Substitutions in a minibinder against a nitroreductase

The target is a nitroreductase from Actinomycetota: MDVREINKRVIAQYRAGAEIEGMRRDRLLLLTTTGRRSGAPHTTPMMFHRDGDRVLVIASNQGAPRHPEWYLNLSADPAVTVELGDETYSATAQPLRDEDYDRVWADITRRYPFFADHEKQAGRTIPVVALRRMP

The starting design is a 65-residue minibinder: DDNEKIAELIREAFEKEKEKAKENGNTEEFIELMEDFMERFFFGGNDELAAMMQQIYLEFKEALR

All structures and binding changes here are computed predictions, not laboratory measurements.

Q: Does F60V, in the binder's third helix, weaken predicted binding?

A: No, predicted binding is about the same. Neither version can be placed reliably on the target, so there are no contacts to compare. The starting design remains the parent, the best design so far, on which the next trial builds.

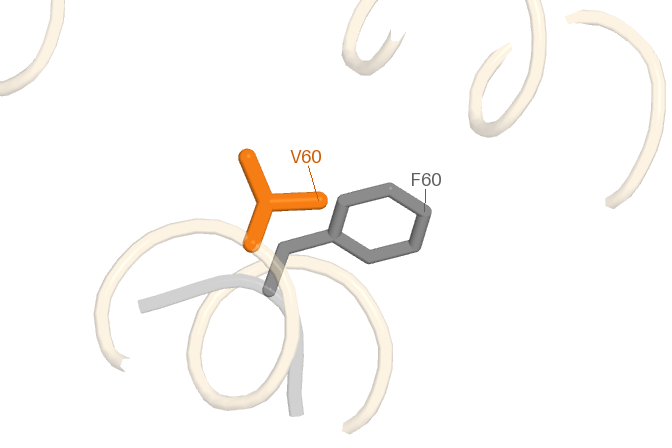
Binder substitution F60V, with the old side chain gray and the new one orange; target residues, blue in close-ups, are too distant to appear. The close-ups each come from a single predicted structure, whose polar contacts are dashed; the description keeps to bonds found in a majority of the models.

Q: If you try R40Y in helix 2, G45L in the following loop and M52W in helix 3, what outcome do you anticipate?

A: A predicted decline. The variant is more hydrophobic but, like the parent, has no dependable position on the target, so contacts cannot explain the result. All three substitutions are dropped.

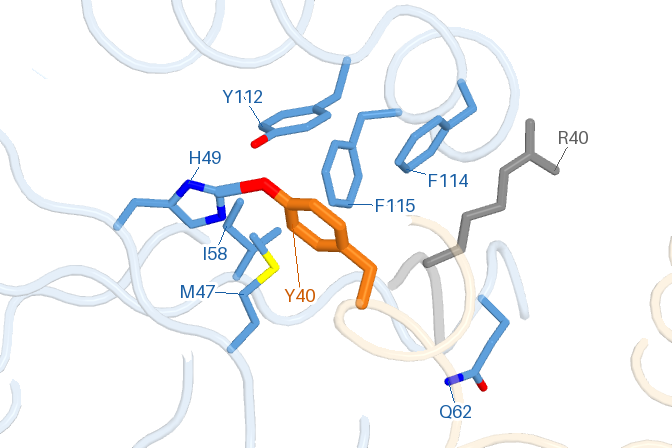
Binder R40Y with target M47, H49, I58, Q62, Y112, F114 and F115.

Q: Rank F37Y, in helix 2, against the parent: which is predicted to bind more strongly?

A: The variant appears stronger. The binder now takes up a defined position, yet Y37 makes no consistent contact with the target, so direct contacts do not explain why the added hydroxyl helps. F37Y is carried forward.

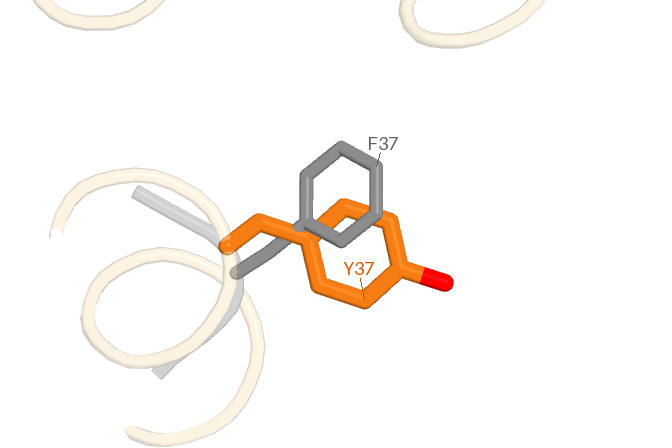
Binder F37Y, with no target residue near enough to draw.

Q: Any binding penalty from F41N, G44F and G45M, where helix 2 runs into the loop?

A: Yes, a large predicted penalty. In the parent, F41 rests against target Q62, and the backbone forms hydrogen bonds from G44 to target S60 and N61 and from G45 to target W70. The variant cannot be placed reliably. Replacing two glycines with bulky residues may disrupt this turn, though the loss of F41 could also matter. The parent stays.

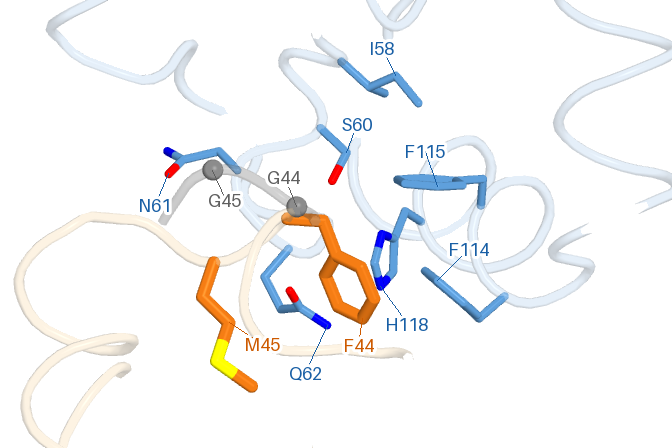
Binder G44F and G45M, laid onto the parent's pose, near target S60, N61, Q62 and F115.

Q: Does F43Y, in helix 2, make this a weaker binder?

A: Yes, it is predicted to be weaker, and its placement becomes uncertain. Binder F43 occupies a largely hydrophobic pocket formed by target M47, F48, H49, I58, Y112, F114 and F115. A hydroxyl there probably lacks either room or a hydrogen-bonding partner. F43Y is dropped.

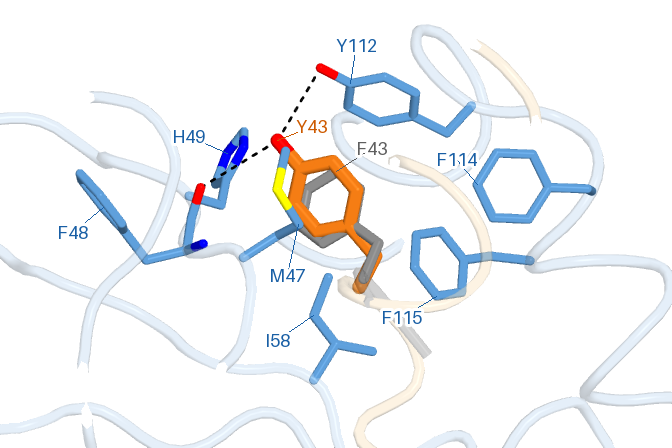
Binder F43Y among target M47, F48, I58, Y112 and F115.

Q: What would you anticipate from D2R, at the start of helix 1?

A: A large predicted improvement. Binder D2 has no lasting contact, whereas R2 hydrogen-bonds to target Q121 and the backbone of Q62 and G63, and lies against G63 and A64. Arginine is long and donates hydrogen bonds, which likely lets it reach acceptors that aspartate cannot use. D2R joins the parent.

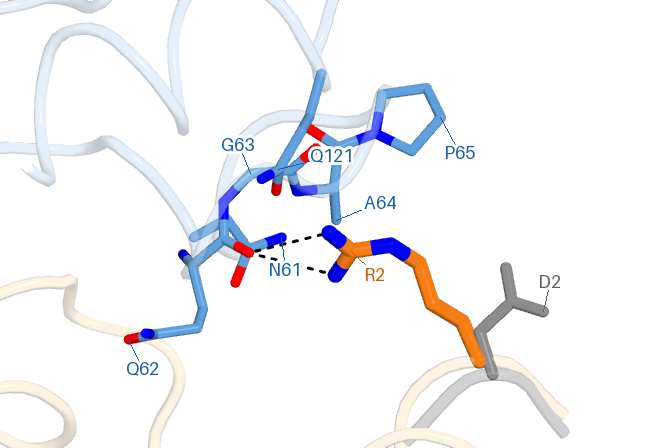
Binder D2R with target Q62, G63, A64 and Q121.

Q: Rank Q54E, in helix 3, against the parent: which binds more strongly?

A: The parent, by a wide predicted margin. Binder Q54 touches target I6 and hydrogen-bonds to the backbone of target E21, while the variant has no reliable placement. Glutamate lacks the amide's donor group and would bring a negative charge near E21, and either could explain the loss. Q54 stays.

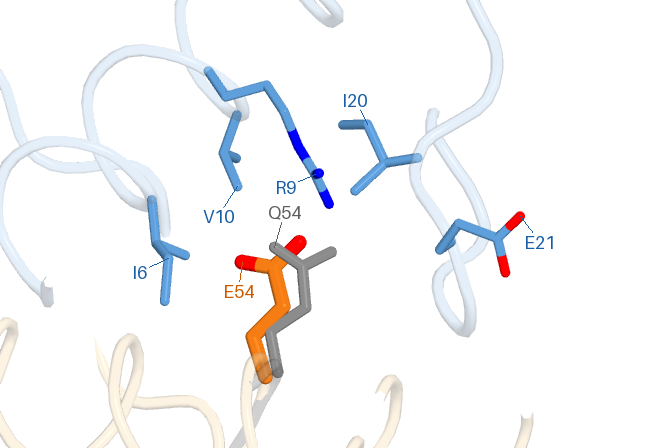
Binder Q54E, laid onto the parent's pose, with target I6, R9, V10 and E21.

Q: Any binding penalty from E35D in helix 2?

A: None is predicted, and no bonus either. Binder E35 rests on target G22, which the shorter aspartate only grazes. Elsewhere, binder D47 gains a hydrogen bond to target T44, while binder G44 and Q54 lose bonds to target S60 and E21, respectively. These shifts seem minor or offsetting. The parent keeps E35.

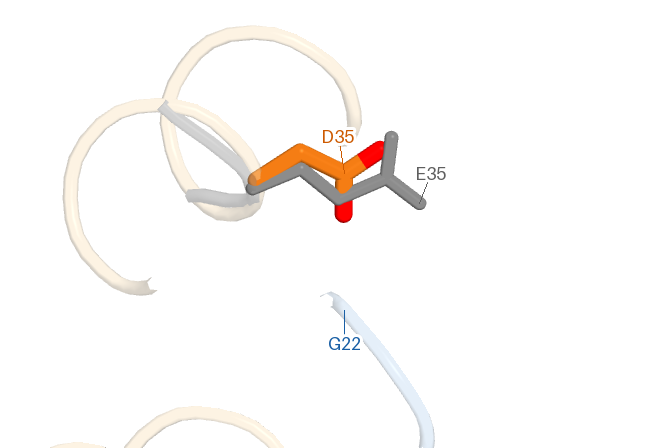
Binder E35D beside target G22.

Q: Does N46M, in the loop between helices 2 and 3, weaken binding?

A: Yes, predicted binding is weaker. Binder N46 hydrogen-bonds to both the side chain and backbone of target N61. Methionine instead lies against target I6, N7, V10 and P45, with a backbone hydrogen bond to P45. Binder G44 gains a bond to target W70, but binder R2 loses hold of target G63 and A64. The new contacts apparently do not repay the loosened grip on that target loop. N46 stays.

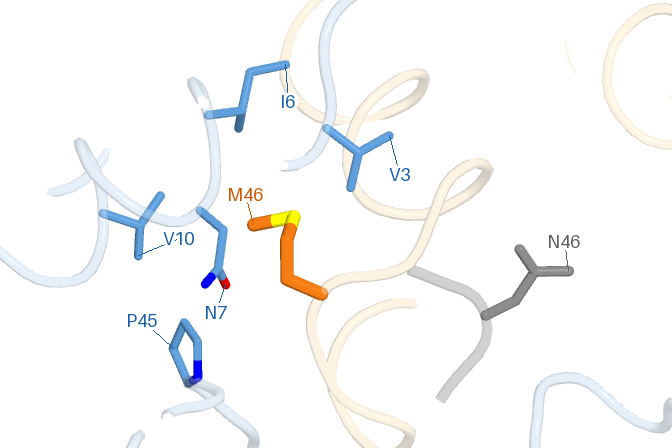
Binder N46M, with the parent laid onto the new pose, near target I6, N7, V10 and P45.

Q: If you try Y57L in helix 3, what outcome do you anticipate?

A: A large predicted decline. Binder Y57 covers target E21 and G22, while leucine reaches only E21. Binder E35 leaves target G22 and sits near the like charge of E21, and binder M38 loses target M23. Binder F42 trades target P45 for M47, and binder F43 gains a backbone bond to target Q62. The broad tyrosine ring may help seat helix 2 as well as its own helix. Y57 stays.

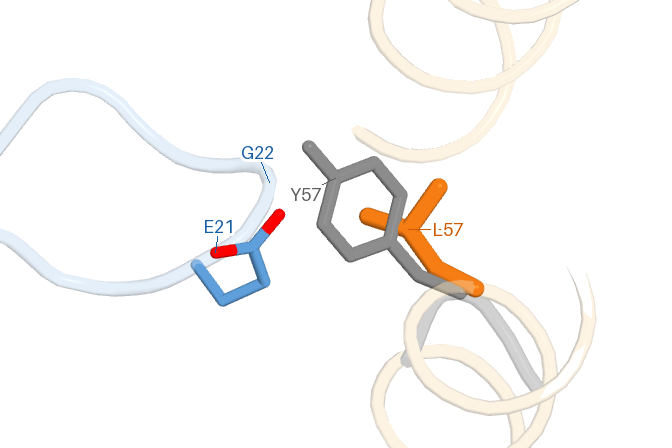
Binder Y57L with target E21 and G22.

Q: Rank F43G, in helix 2, against the parent: which binds more strongly?

A: The parent is predicted to be far stronger. Where binder F43 fills the hydrophobic pocket, glycine only brushes target M47, I58 and F115, and neighbouring binder G44 loses a hydrogen bond to target S60. Leaving the pocket empty is the likely cost. F43G is dropped.

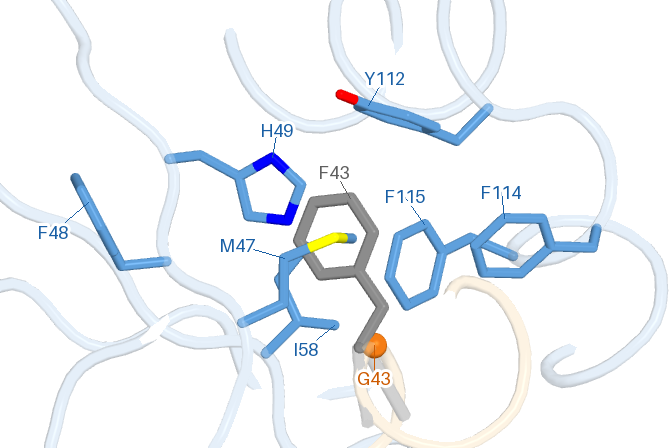
Binder F43G among target M47, F48, I58, Y112 and F115.

Q: Any binding penalty from F43L at the same position?

A: None; it is a predicted bonus. Leucine keeps the contacts with target M47, F48, Y112 and F115 and gives up H49, I58 and F114, while binder F42 gains contact with target M47. Taken with tyrosine and glycine, this suggests that the pocket needs a nonpolar occupant, and that fit counts for more than size. F43L is carried forward.

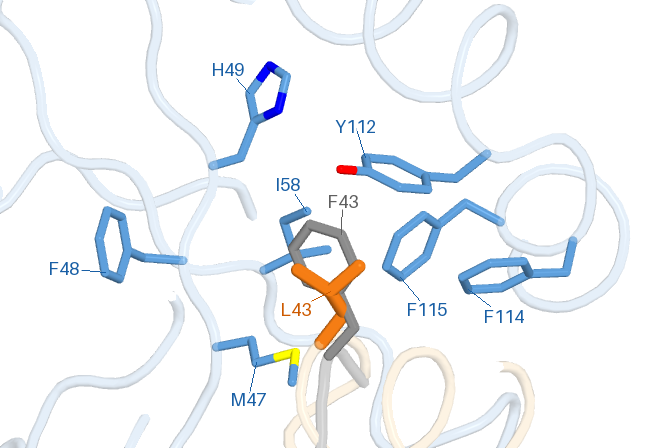
Binder F43L among target M47, F48, I58, Y112 and F115.

Q: Does D47E, at the start of helix 3, make this a weaker binder?

A: No, it is predicted to be a stronger one. Binder D47 simply leans on target T44. Glutamate keeps that contact and adds hydrogen bonds to target N7 and H42. The charge is unchanged, so the extra reach of one methylene is the likely benefit. D47E joins the parent.

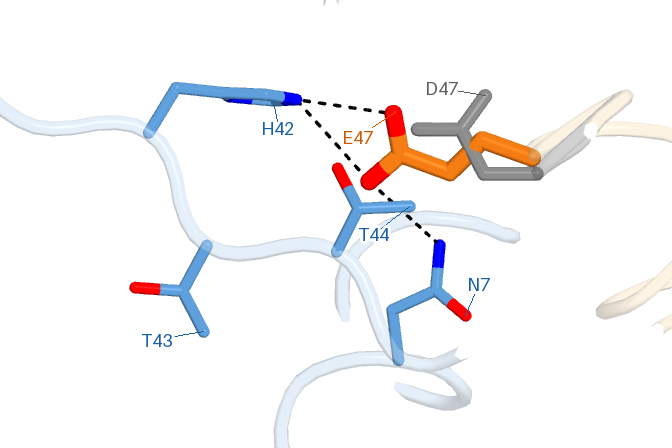
Binder D47E with target N7, H42, T43 and T44.

Q: What would you anticipate from M38R and F41K in helix 2, together with Y57S in helix 3?

A: A large predicted decline, with no dependable placement. In the parent, M38 lies against target G22 and M23, F41 against target Q62, and Y57 against target E21 and G22. Charged or small polar side chains probably cover these surfaces poorly. The Y57L trial makes Y57S a suspect, but this trial cannot divide the blame. None is kept.

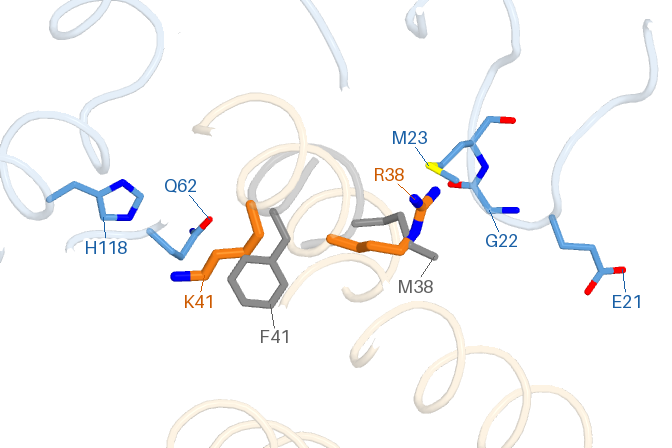
Binder M38R and F41K, laid onto the parent's pose, with target E21, G22, M23, Q62 and H118.

Q: Rank A51Y, in helix 3, against the parent: which binds more strongly?

A: The parent is predicted to bind more strongly. Binder A51 nestles against target V3 and I6. Tyrosine also reaches target M1 and N7, hydrogen-bonding to N7, and binder M52 picks up target M1. These gains do not explain a decline; perhaps the ring crowds a close approach between helices. A51 stays.

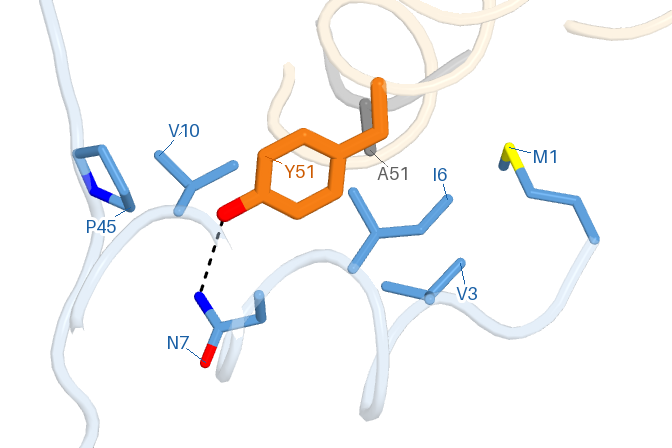
Binder A51Y with target M1, V3, I6 and N7.

Q: Any binding penalty from Q54E in helix 3, now that the parent carries F43L and D47E?

A: Yes, a large predicted penalty, and the placement again becomes unreliable. Here binder Q54 touches target V10 and hydrogen-bonds to target R9 and the backbone of E21. Glutamate could in principle pair with R9, but both trials suggest that a neutral amide beside E21 matters more. Q54 stays.

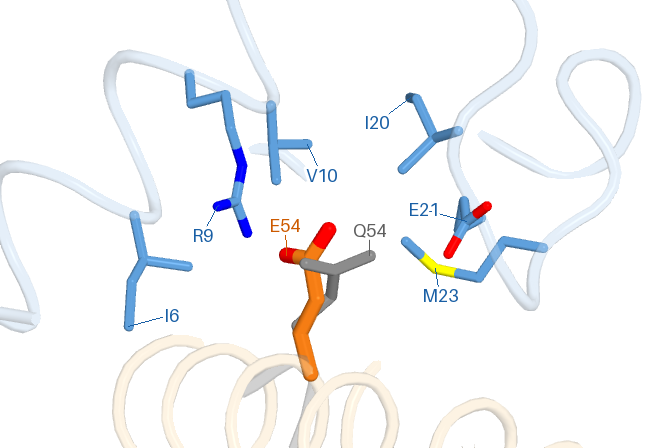
Binder Q54E, laid onto the parent's pose, with target R9, V10, E21 and M23.

Q: Do F41V, F42Y and G44S, at the end of helix 2, weaken binding?

A: No, predicted binding is stronger. Binder S44 keeps glycine's backbone pairing with target S60 and N61 and adds hydrogen bonds to the side chain and backbone of target Q62. Binder V41 only skims Q62, where F41 rests against it. Binder Y42 keeps its contacts with target M23, L28 and P45 and its backbone bond to M47, but no longer presses against M47.

Elsewhere, binder N46 gains target Q62, and binder Q54 gains target I6 while losing its bond to R9. Serine's new bonds are a plausible cause, but no substitution is tested alone. All three are carried forward.

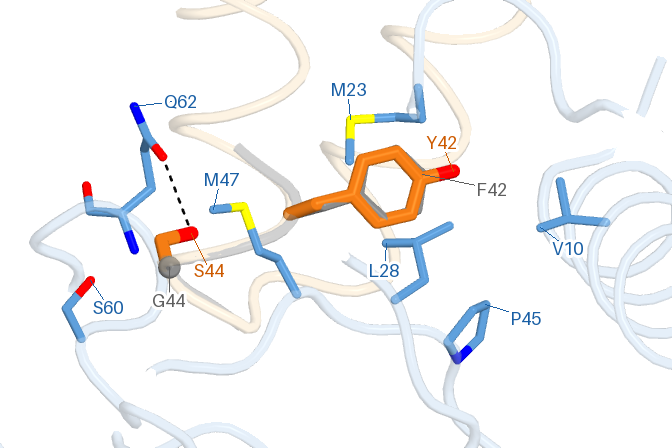
Binder G44S and F42Y with target M23, L28, P45, M47, S60 and Q62.

Q: If you try Y42F, L43K and S44T in helix 2, what outcome do you anticipate?

A: A predicted decline. Binder K43 brings a charge to the hydrophobic pocket, gaining target H49 but losing F48 and I58, both of which leucine touches in this parent. Binder T44 lacks serine's hydrogen bonds to target Q62. Binder F42 regains close contact with target M47, while binder Q54 loses target I6. The charge and the lost bonds are both plausible costs. The parent stays.

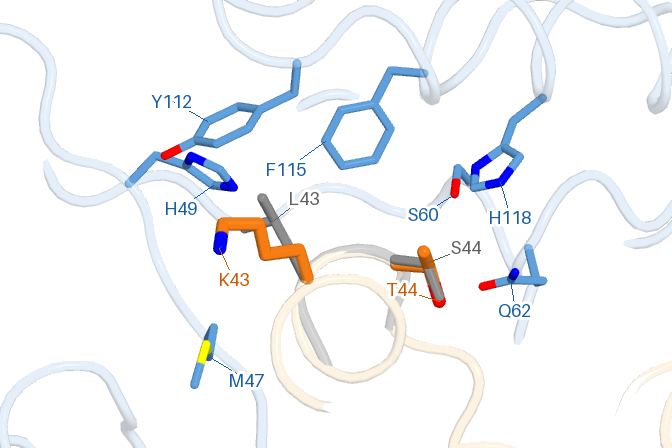
Binder S44T and L43K with target M47, H49, S60, Q62, Y112 and F115.

Q: Rank the combination of I6P in helix 1, N46S in the loop and Q55L in helix 3 against the parent: which binds more strongly?

A: The parent is predicted to be stronger. Binder P6 loses isoleucine's faint contact with target Q62. Binder S46 keeps a hydrogen bond to target N61 but loses the one to its backbone, and binder L55 adds target M1 to its contact with target I6. Binder Y37 gains a bond to target Q62, but binder R2 loses its bonds to the Q62 and G63 backbone. Proline may distort helix 1 and displace R2, though R2 also loses contacts with N46M alone. None is kept.

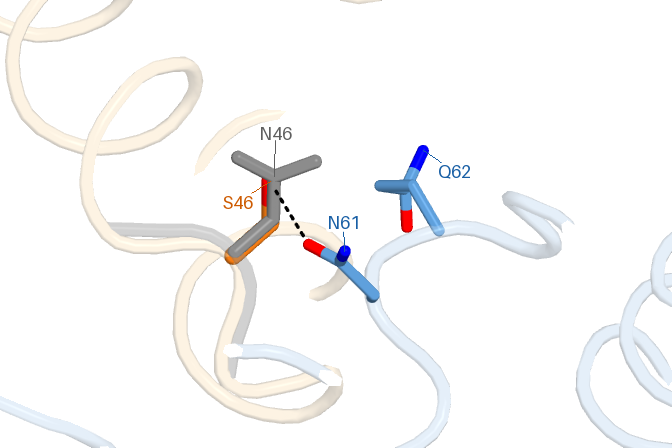
Binder N46S with target N61 and Q62.

The best design carries D2R, F37Y, F41V, F42Y, F43L, G44S and D47E, and is predicted to bind far better than the start, with a confidently modelled interface: DRNEKIAELIREAFEKEKEKAKENGNTEEFIELMEDYMERVYLSGNEELAAMMQQIYLEFKEALR

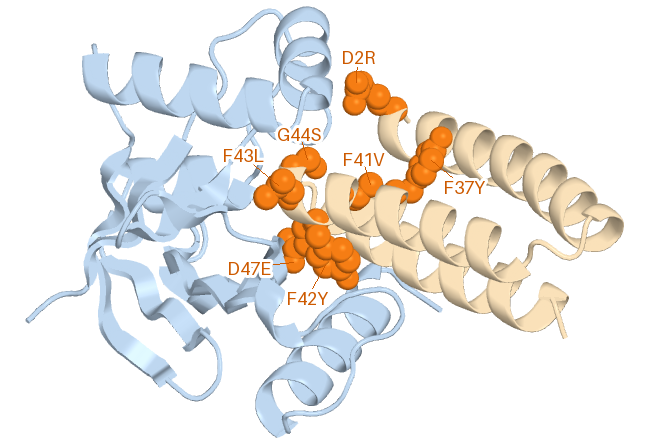
The final complex, with the target pale blue, the binder pale orange and side chains that differ from the start as orange spheres.

The predictions favor an interface centred on the end of the binder's second helix and the following loop. Position 43 needs a nonpolar side chain for the pocket of target M47, F48, I58, Y112 and F115, with leucine the best of those tried. An aromatic residue at 42 covers target M23, L28 and P45. Small residues at 44 and 45 and asparagine at 46 supply hydrogen bonds to target S60, N61, Q62 and W70.

Around this core, the predictions favor long polar side chains that reach their partners: binder R2 for the backbone of target Q62 and G63, and binder E47 for target N7 and H42. They also favor a small residue at 51 against target V3 and I6, a neutral amide at 54 and tyrosine at 57 beside target E21, and tyrosine at 37, for reasons the contacts leave open.

They disfavor an empty or polar filling of the pocket, a negative charge at 54, a large ring at 51, methionine at 46 and a smaller residue at 57. Bulk at 44 and 45, positive charges at 38 and 41, and proline in helix 1 also look unfavorable, although these are tested only in combinations.